# Reshaping a minibinder against a Roadblock/LAMTOR2 domain protein

The target, a Roadblock/LAMTOR2 domain-containing protein from Methanobacterium: MKPISEQINEVLQQMEYKSDILESYVIRKDGLIMTSSNPHVKNHMIAAMAASLINIGEKTLNDIGKDNLEKVLIKGEKLQIVIMGSSTVALVCAVESTANLGMVFLKMKRAVEKIFQIIKDAYID

The starting design, an 86-residue minibinder: MTPEELDRLVDVAIRDLRSNGNSPRRERFIRRIEKLYESARTDPEGLQQFADALLAMMISGLVSAEAAREFQEFLAAVERYFRRRA

This is the structural model for those sequences.
Amino acid sequence: MKPISEQINEVLQQMEYKSDILESYVIRKDGLIMTSSNPHVKNHMIAAMAASLINIGEKTLNDIGKDNLEKVLIKGEKLQIVIMGSSTVALVCAVESTANLGMVFLKMKRAVEKIFQIIKDAYID
Amino acid sequence: MTPEELDRLVDVAIRDLRSNGNSPRRERFIRRIEKLYESARTDPEGLQQFADALLAMMISGLVSAEAAREFQEFLAAVERYFRRRA
């Protein structure tokens, strides 16, 4: 059976295949990086920065309107960073600035679902 | 990997899981850790399955940040172990 980290890496690679998504990472919301689409690159700075943005967004929404964070979008001139949170983890994607964000969000949601399915299968045994 | 490191990590994992109450989900992970502990000491496949269980706990949000940091240090060591022996 393939290691869980390899299975998750493959989910990320398939999400990126023939899409506007350039790089992706799975992080814990406390700043620990779990996996990346390129297994030879672990960008701890991106993970820490994303966790900080999630914490700020979650606190702001909760304090202002008792709302929950769904996404953080950072739009640059050439790149966009999309952060999609789940319970304890978040999926972080670097995408092209011209990307169709609706399609990016859909692909990210499906990837998160696949990741949690892999985890379910691991602990049901 | 040393038996002492594995023993300590098992204690960390079980203690952290139990400190958050007794749920069916947490109990399944405790049983899986206990089941894999013996094979993880001697069998590379068992060690990989143990590491996978720890990673699953981290992603599922079942363990504290403190335990997750301990797990991550161990997972890095396991990764280095398999890289050097593959």

The site on the target included hydrophobic side chains from its helices (I4, F116, I119) and strands (M34, V89), a stretch from R28 to I33, and a tail ending in Y123, I124 and D125. The binder met it mainly through helices 3 and 4. All structures and binding effects here were computed, not measured in a laboratory.

Each step was made from the best design so far and compared with it. Substitutions always refer to the binder.

## 1. F29H and I59V

Binder F29, in helix 2, lay against target Y123, while I59, in helix 3, packed against target M34, F116 and I119. Predicted binding was reduced, and the pair was dropped. No reliable pose emerged. Histidine is more polar than phenylalanine and valine shorter than isoleucine, so either could have weakened hydrophobic packing.

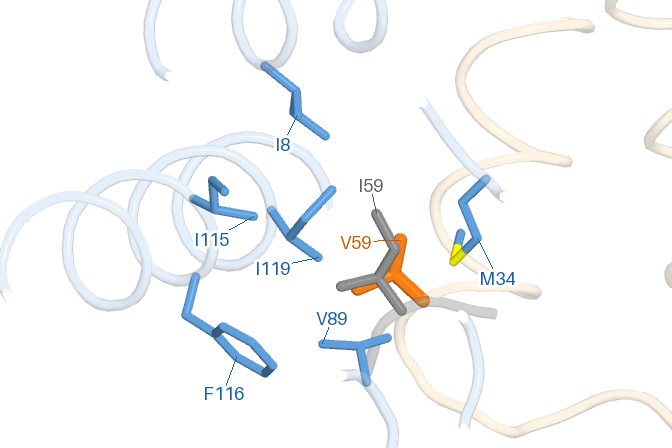
I59V near target M34, F116 and I119, with the old side chain gray, the new one orange and target residues blue. Throughout, dashed lines are the polar contacts of just the one model drawn; the text follows the consensus of the predictions, so the two can differ.

## 2. I59V and Q72F

The same I59 substitution came with one at binder Q72, in helix 4, which touched target L32 and hydrogen-bonded to the backbone of target I33. The pair was predicted to diminish binding greatly and was discarded. The pose was uncertain. Phenylalanine cannot make glutamine's hydrogen bond, but its effect could not be separated from valine's.

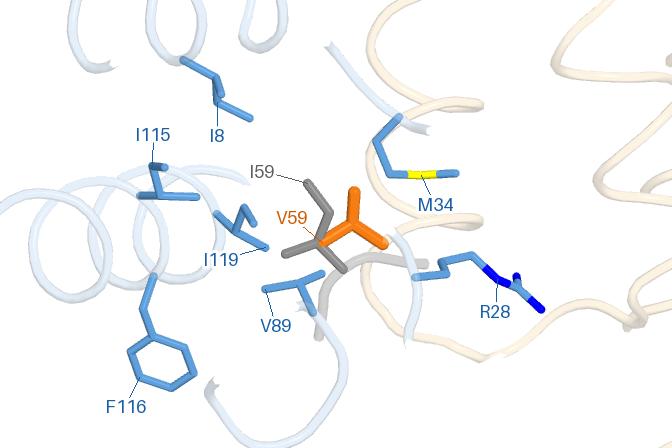
I59V among target M34, V89, F116 and I119.

## 3. A76E

Binder A76, in helix 4, had no lasting contact with the target. Predicted binding was essentially unchanged, so alanine stayed. The glutamate only grazed target H44, probably too lightly to matter.

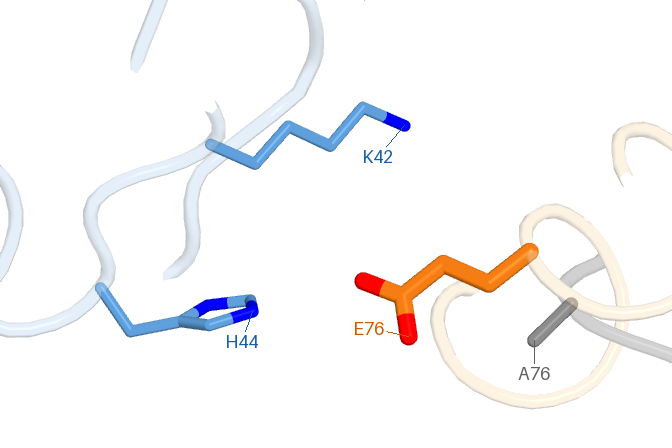
A76E near target K42 and H44.

## 4. F29W and R69K

Binder F29 rested on target Y123, and R69, in helix 4, on target L32. Predicted binding improved greatly, making this the best design so far.

W29 kept the Y123 contact and hydrogen-bonded to target D125, as tryptophan's ring NH allows. Other helix 2 residues joined in: R25 formed a salt bridge with target D125, while R28 and R32 bonded to the backbone of target D125 and I124, respectively. K69 only brushed target L32, and binder E79 lost its salt bridge to target K42. A better hold on the tail plausibly explained the gain, though neither substitution was tested alone.

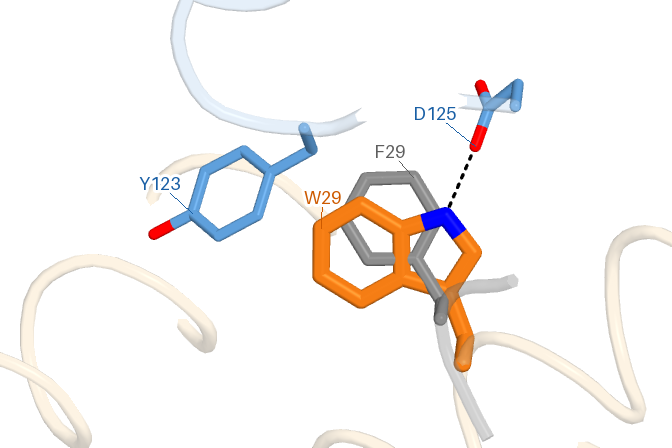
F29W beside target Y123 and D125.

## 5. D52N and S64N

Binder D52, in helix 3, packed against target P3 and I4 and hydrogen-bonded to the I4 backbone. Binder S64, in a loop, skimmed target R28. Predicted binding was reduced, and neither was kept.

N52 retained the hydrogen bond but touched target M1 instead of P3, while N64 grazed target R28 and D30. Losing the negative charge may have mattered, since aspartate suits the exposed backbone NH groups at the start of a helix, here the target's first.

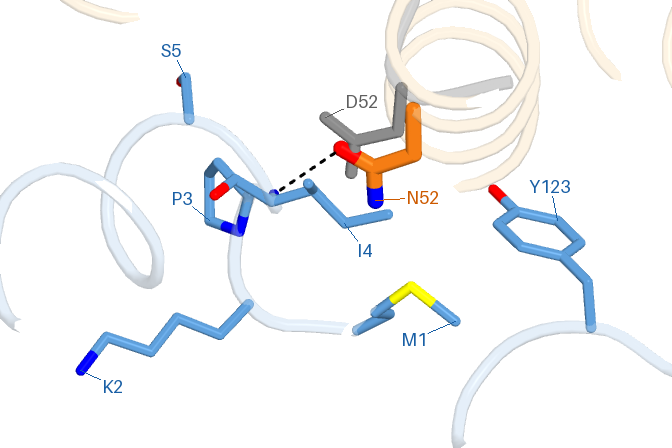
D52N beside target M1, P3, I4 and S5.

## 6. L36A

Binder L36, in helix 2, made no consistent target contact. The substitution left predicted binding about the same and was not retained. Alanine also stayed clear of the target. Nearby bonds shifted, with binder W29 losing its hydrogen bond to target D125 and binder R28 trading a backbone bond for a salt bridge there.

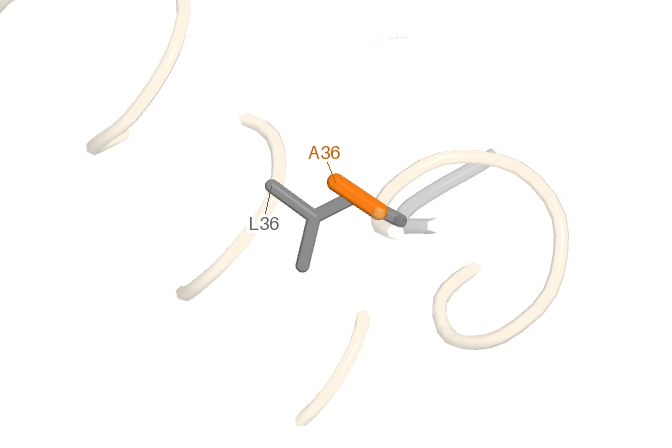
L36A, with no target residue close enough to draw.

## 7. R32F

Binder R32, in helix 2, lay along target Y123 and hydrogen-bonded to the backbone of target I124. Predicted binding fell sharply, so arginine remained. No dependable pose was found. Arginine offers a flexible stalk for packing and a polar tip for bonding, and a rigid, nonpolar ring probably could not do both jobs.

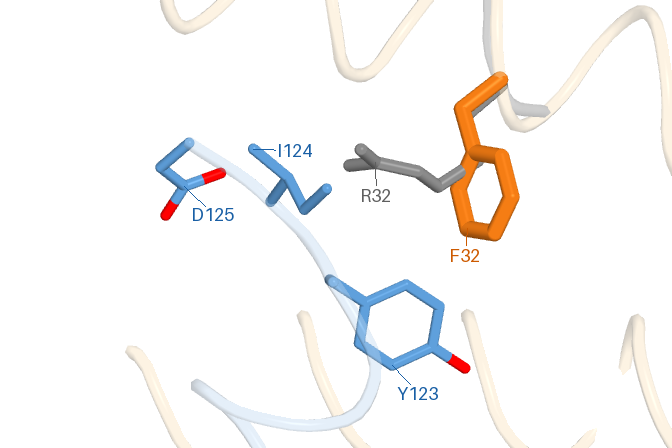
R32F laid onto the earlier pose, near target Y123, I124 and D125.

## 8. D52S and K69R

Binder D52 sat against target P3 and I4, and K69 lightly touched target L32. This pair was predicted to diminish binding severely and was rejected. The complex could not be placed with confidence. Serine lacks aspartate's charge and reach, a plausible cause, although restoring R69 may also have contributed.

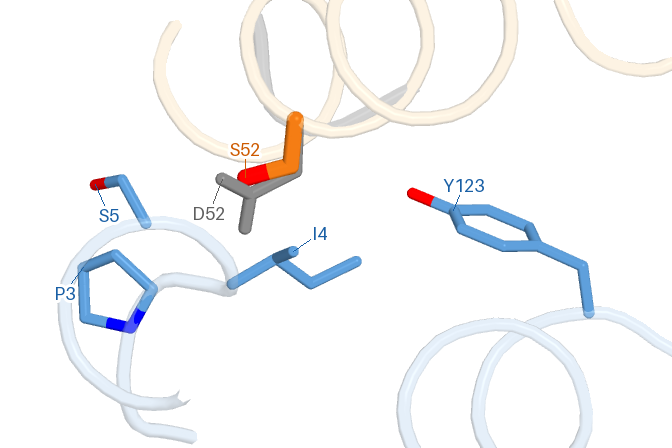
D52S laid onto the earlier pose, near target P3, I4 and S5.

## 9. R32V and A65E

Binder R32 held target Y123 and I124, while A65, in helix 4, packed against target D30. Predicted binding was reduced, and both were set aside. V32 still touched Y123 but lost the bond to I124, and E65 put a negative charge beside the acidic D30. The missing bond, the repulsion or both could have been responsible.

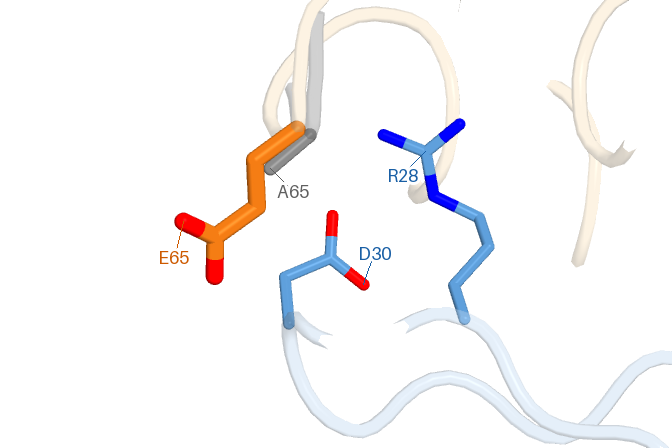
A65E near target R28 and D30.

## 10. N20Q and R25E

Binder N20, in helix 1, had no regular target contact, whereas R25 formed a salt bridge with target D125. Predicted binding held about level, and the pair was not adopted.

Neither new residue engaged the target, and binder R28, W29 and R32 lost their hydrogen bonds to the tail. The contacts did not explain why this cost so little, but it suggested that these bonds were not essential.

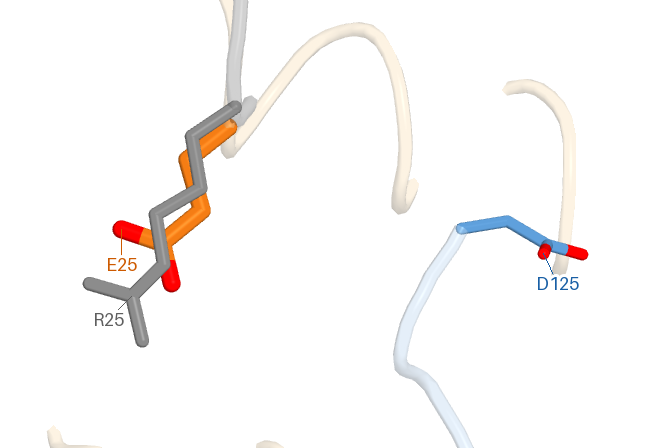
R25E near target D125.

## 11. D52V

Binder D52, bonded to the backbone of target I4, was now substituted alone. Predicted binding was greatly reduced, and aspartate stayed. No trustworthy pose resulted. Valine's side chain has neither charge nor hydrogen-bonding ability, which fitted the idea that the start of this target helix needed an acidic partner.

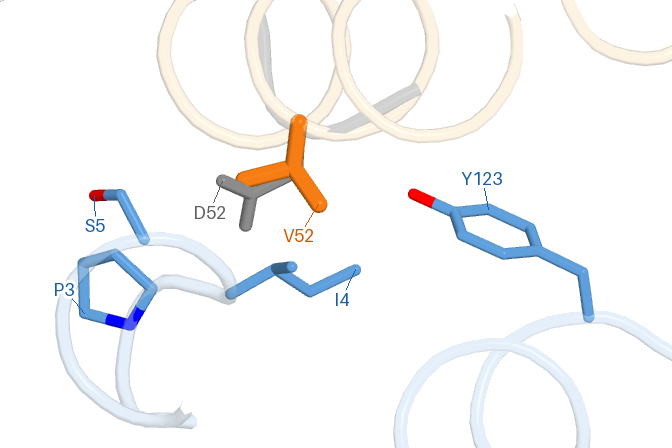
D52V laid onto the earlier pose, near target P3, I4 and S5.

## 12. Q49V and Q72Y

Binder Q49, in helix 3, just reached target Y123, and Q72 contacted target L32 and the I33 backbone. Together the substitutions were predicted to diminish binding greatly, and they were dropped. The pose was unresolved. Tyrosine may have fitted glutamine's place poorly, but valine, which is less comfortable in helices, could also have hurt.

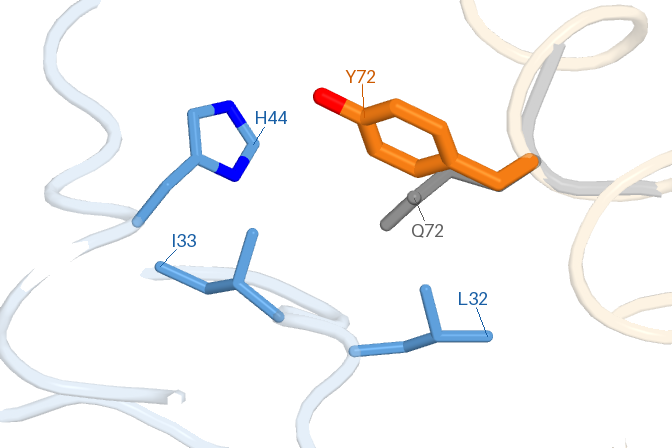
Q72Y laid onto the earlier pose, near target L32, I33 and H44.

## 13. R32Y and E79R

Binder R32 touched target Y123 and I124, while E79, in helix 4, no longer had a steady partner. Predicted binding dropped steeply, and neither was kept. There was no reliable pose to inspect. As in step 7, a ring may have been a poor replacement for arginine, though the charge reversal at 79 clouded the comparison.

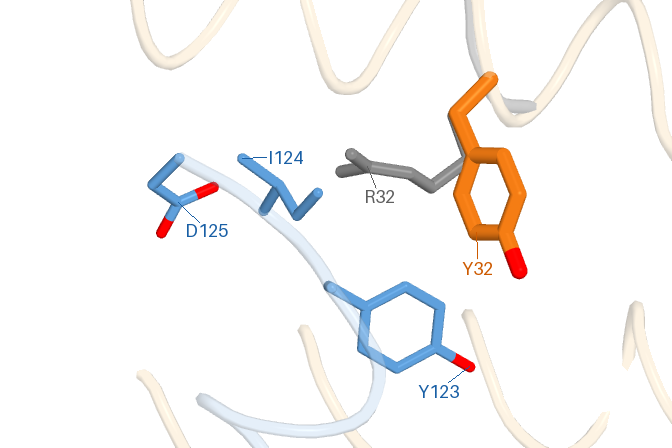
R32Y laid onto the earlier pose, near target Y123, I124 and D125.

## 14. I59M

Binder I59 sat against target M34, F116 and I119. Methionine was predicted to diminish binding, so isoleucine remained. M59 reached target I8 and kept M34 and I119, but lost F116. This hollow seemed to favor isoleucine's branched shape over a longer, more flexible chain.

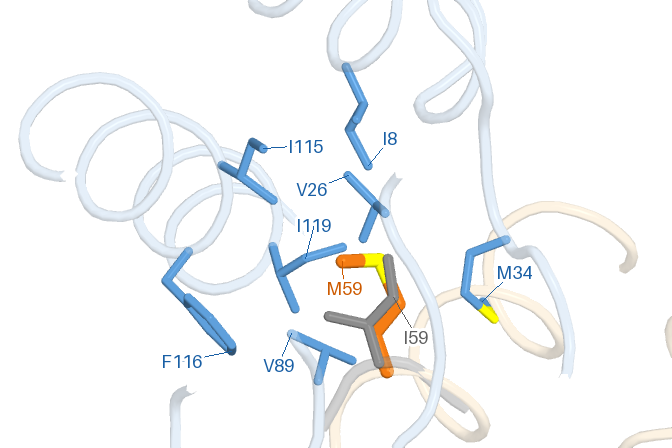
I59M among target I8, M34, F116 and I119.

## 15. I59V and Q72I

Binder I59 occupied that hollow, and Q72 bonded to the backbone of target I33. Predicted binding was much reduced, and the pair was discarded. No convincing pose appeared. Valine may have underfilled the hollow, and isoleucine could not supply the hydrogen bond, but neither effect was isolated.

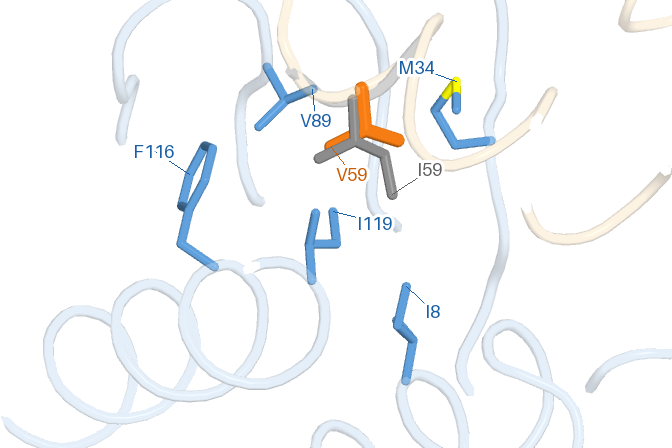
I59V laid onto the earlier pose, near target M34, V89, F116 and I119.

## 16. Q49L

Binder Q49 made only glancing contact with target Y123. Predicted binding was practically unchanged, and glutamine stayed. Leucine touched Y123 just as lightly, so its hydrophobic surface probably found little to cover.

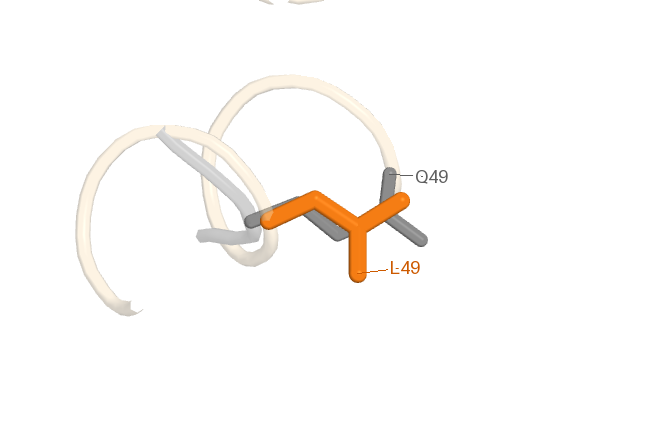
Q49L, with no target residue near enough to show.

## 17. S60L

Binder S60, in helix 3, grazed target T88 and I119. This substitution was predicted to boost binding greatly and gave the best design so far. L60 packed against target I119 and D125. Unlike position 49, this one adjoined the hydrophobic patch under binder I59, and leucine likely filled space that the small, polar serine had left open.

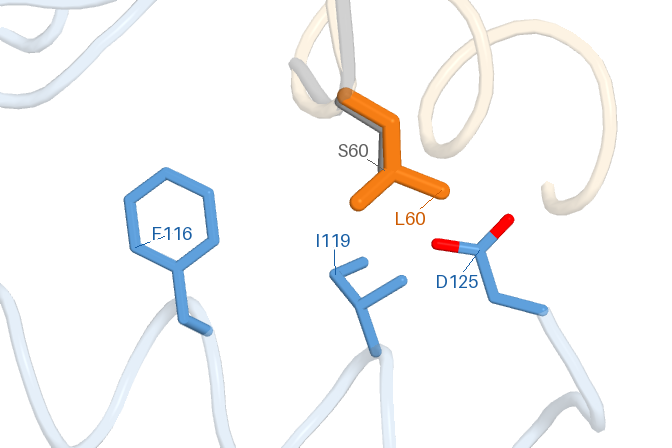
S60L beside target F116, I119 and D125.

## 18. L6V and M58G

Binder L6, in helix 1, had no persistent target contact. Binder M58, in helix 3, packed against target R28 and M34 and bonded to that arginine through its backbone. Predicted binding improved, and both substitutions were kept.

V6 stayed off the interface, while G58 preserved the backbone bond. Binder L55 moved from target I4 to M34, binder D52 gained a bond to the target S5 backbone, and binder R83 met target H40. Removing methionine's bulk may have let the binder settle differently, though a contribution from L6V could not be excluded.

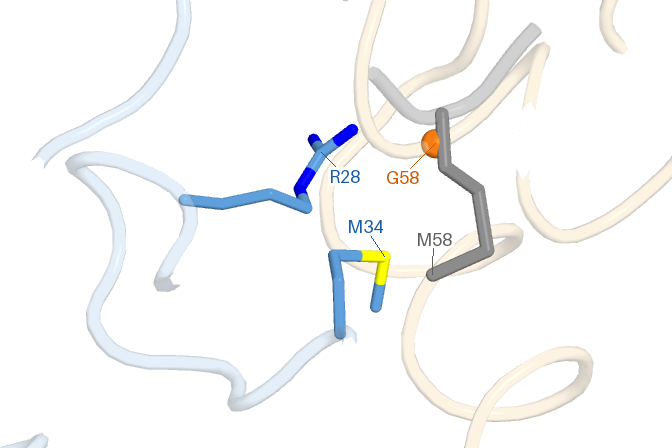
M58G beside target R28 and M34.

## The best design and what the target wants

The best design overall carried L6V, F29W, M58G, S60L and R69K, with a confidently modelled interface and far better predicted binding than the start.

Its sequence: MTPEEVDRLVDVAIRDLRSNGNSPRRERWIRRIEKLYESARTDPEGLQQFADALLAMGILGLVSAEAAKEFQEFLAAVERYFRRRA

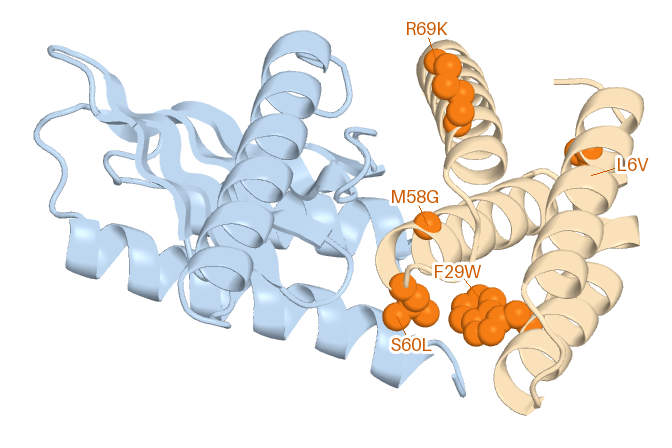
The final complex, with the target pale blue, the binder pale orange and side chains that differ from the start as orange spheres.

The predictions favored a hydrophobic center on binder helix 3, with isoleucine at 59 against target M34, V89, F116 and I119, and leucine at 60 extending the cover over F116 and I119. Position 58 could bond to target R28 without any side chain.

Around this center, they favored aspartate at binder position 52 for the backbone of target I4 and S5, and arginine at 32 for target Y123 and I124. Tryptophan at 29 also appeared to suit Y123, and glutamine at 72 the target I33 backbone, although both positions were changed only alongside others.

The clearest things to avoid, by these predictions, were valine at 52, phenylalanine at 32 and methionine at 59. Paired substitutions also argued against other neutral residues at 52, valine at 59, aromatic or hydrophobic residues at 72, and an acid at 65 facing target D30. The changes tried alone at 36, 49 and 76, which had little or no target contact, made little predicted difference.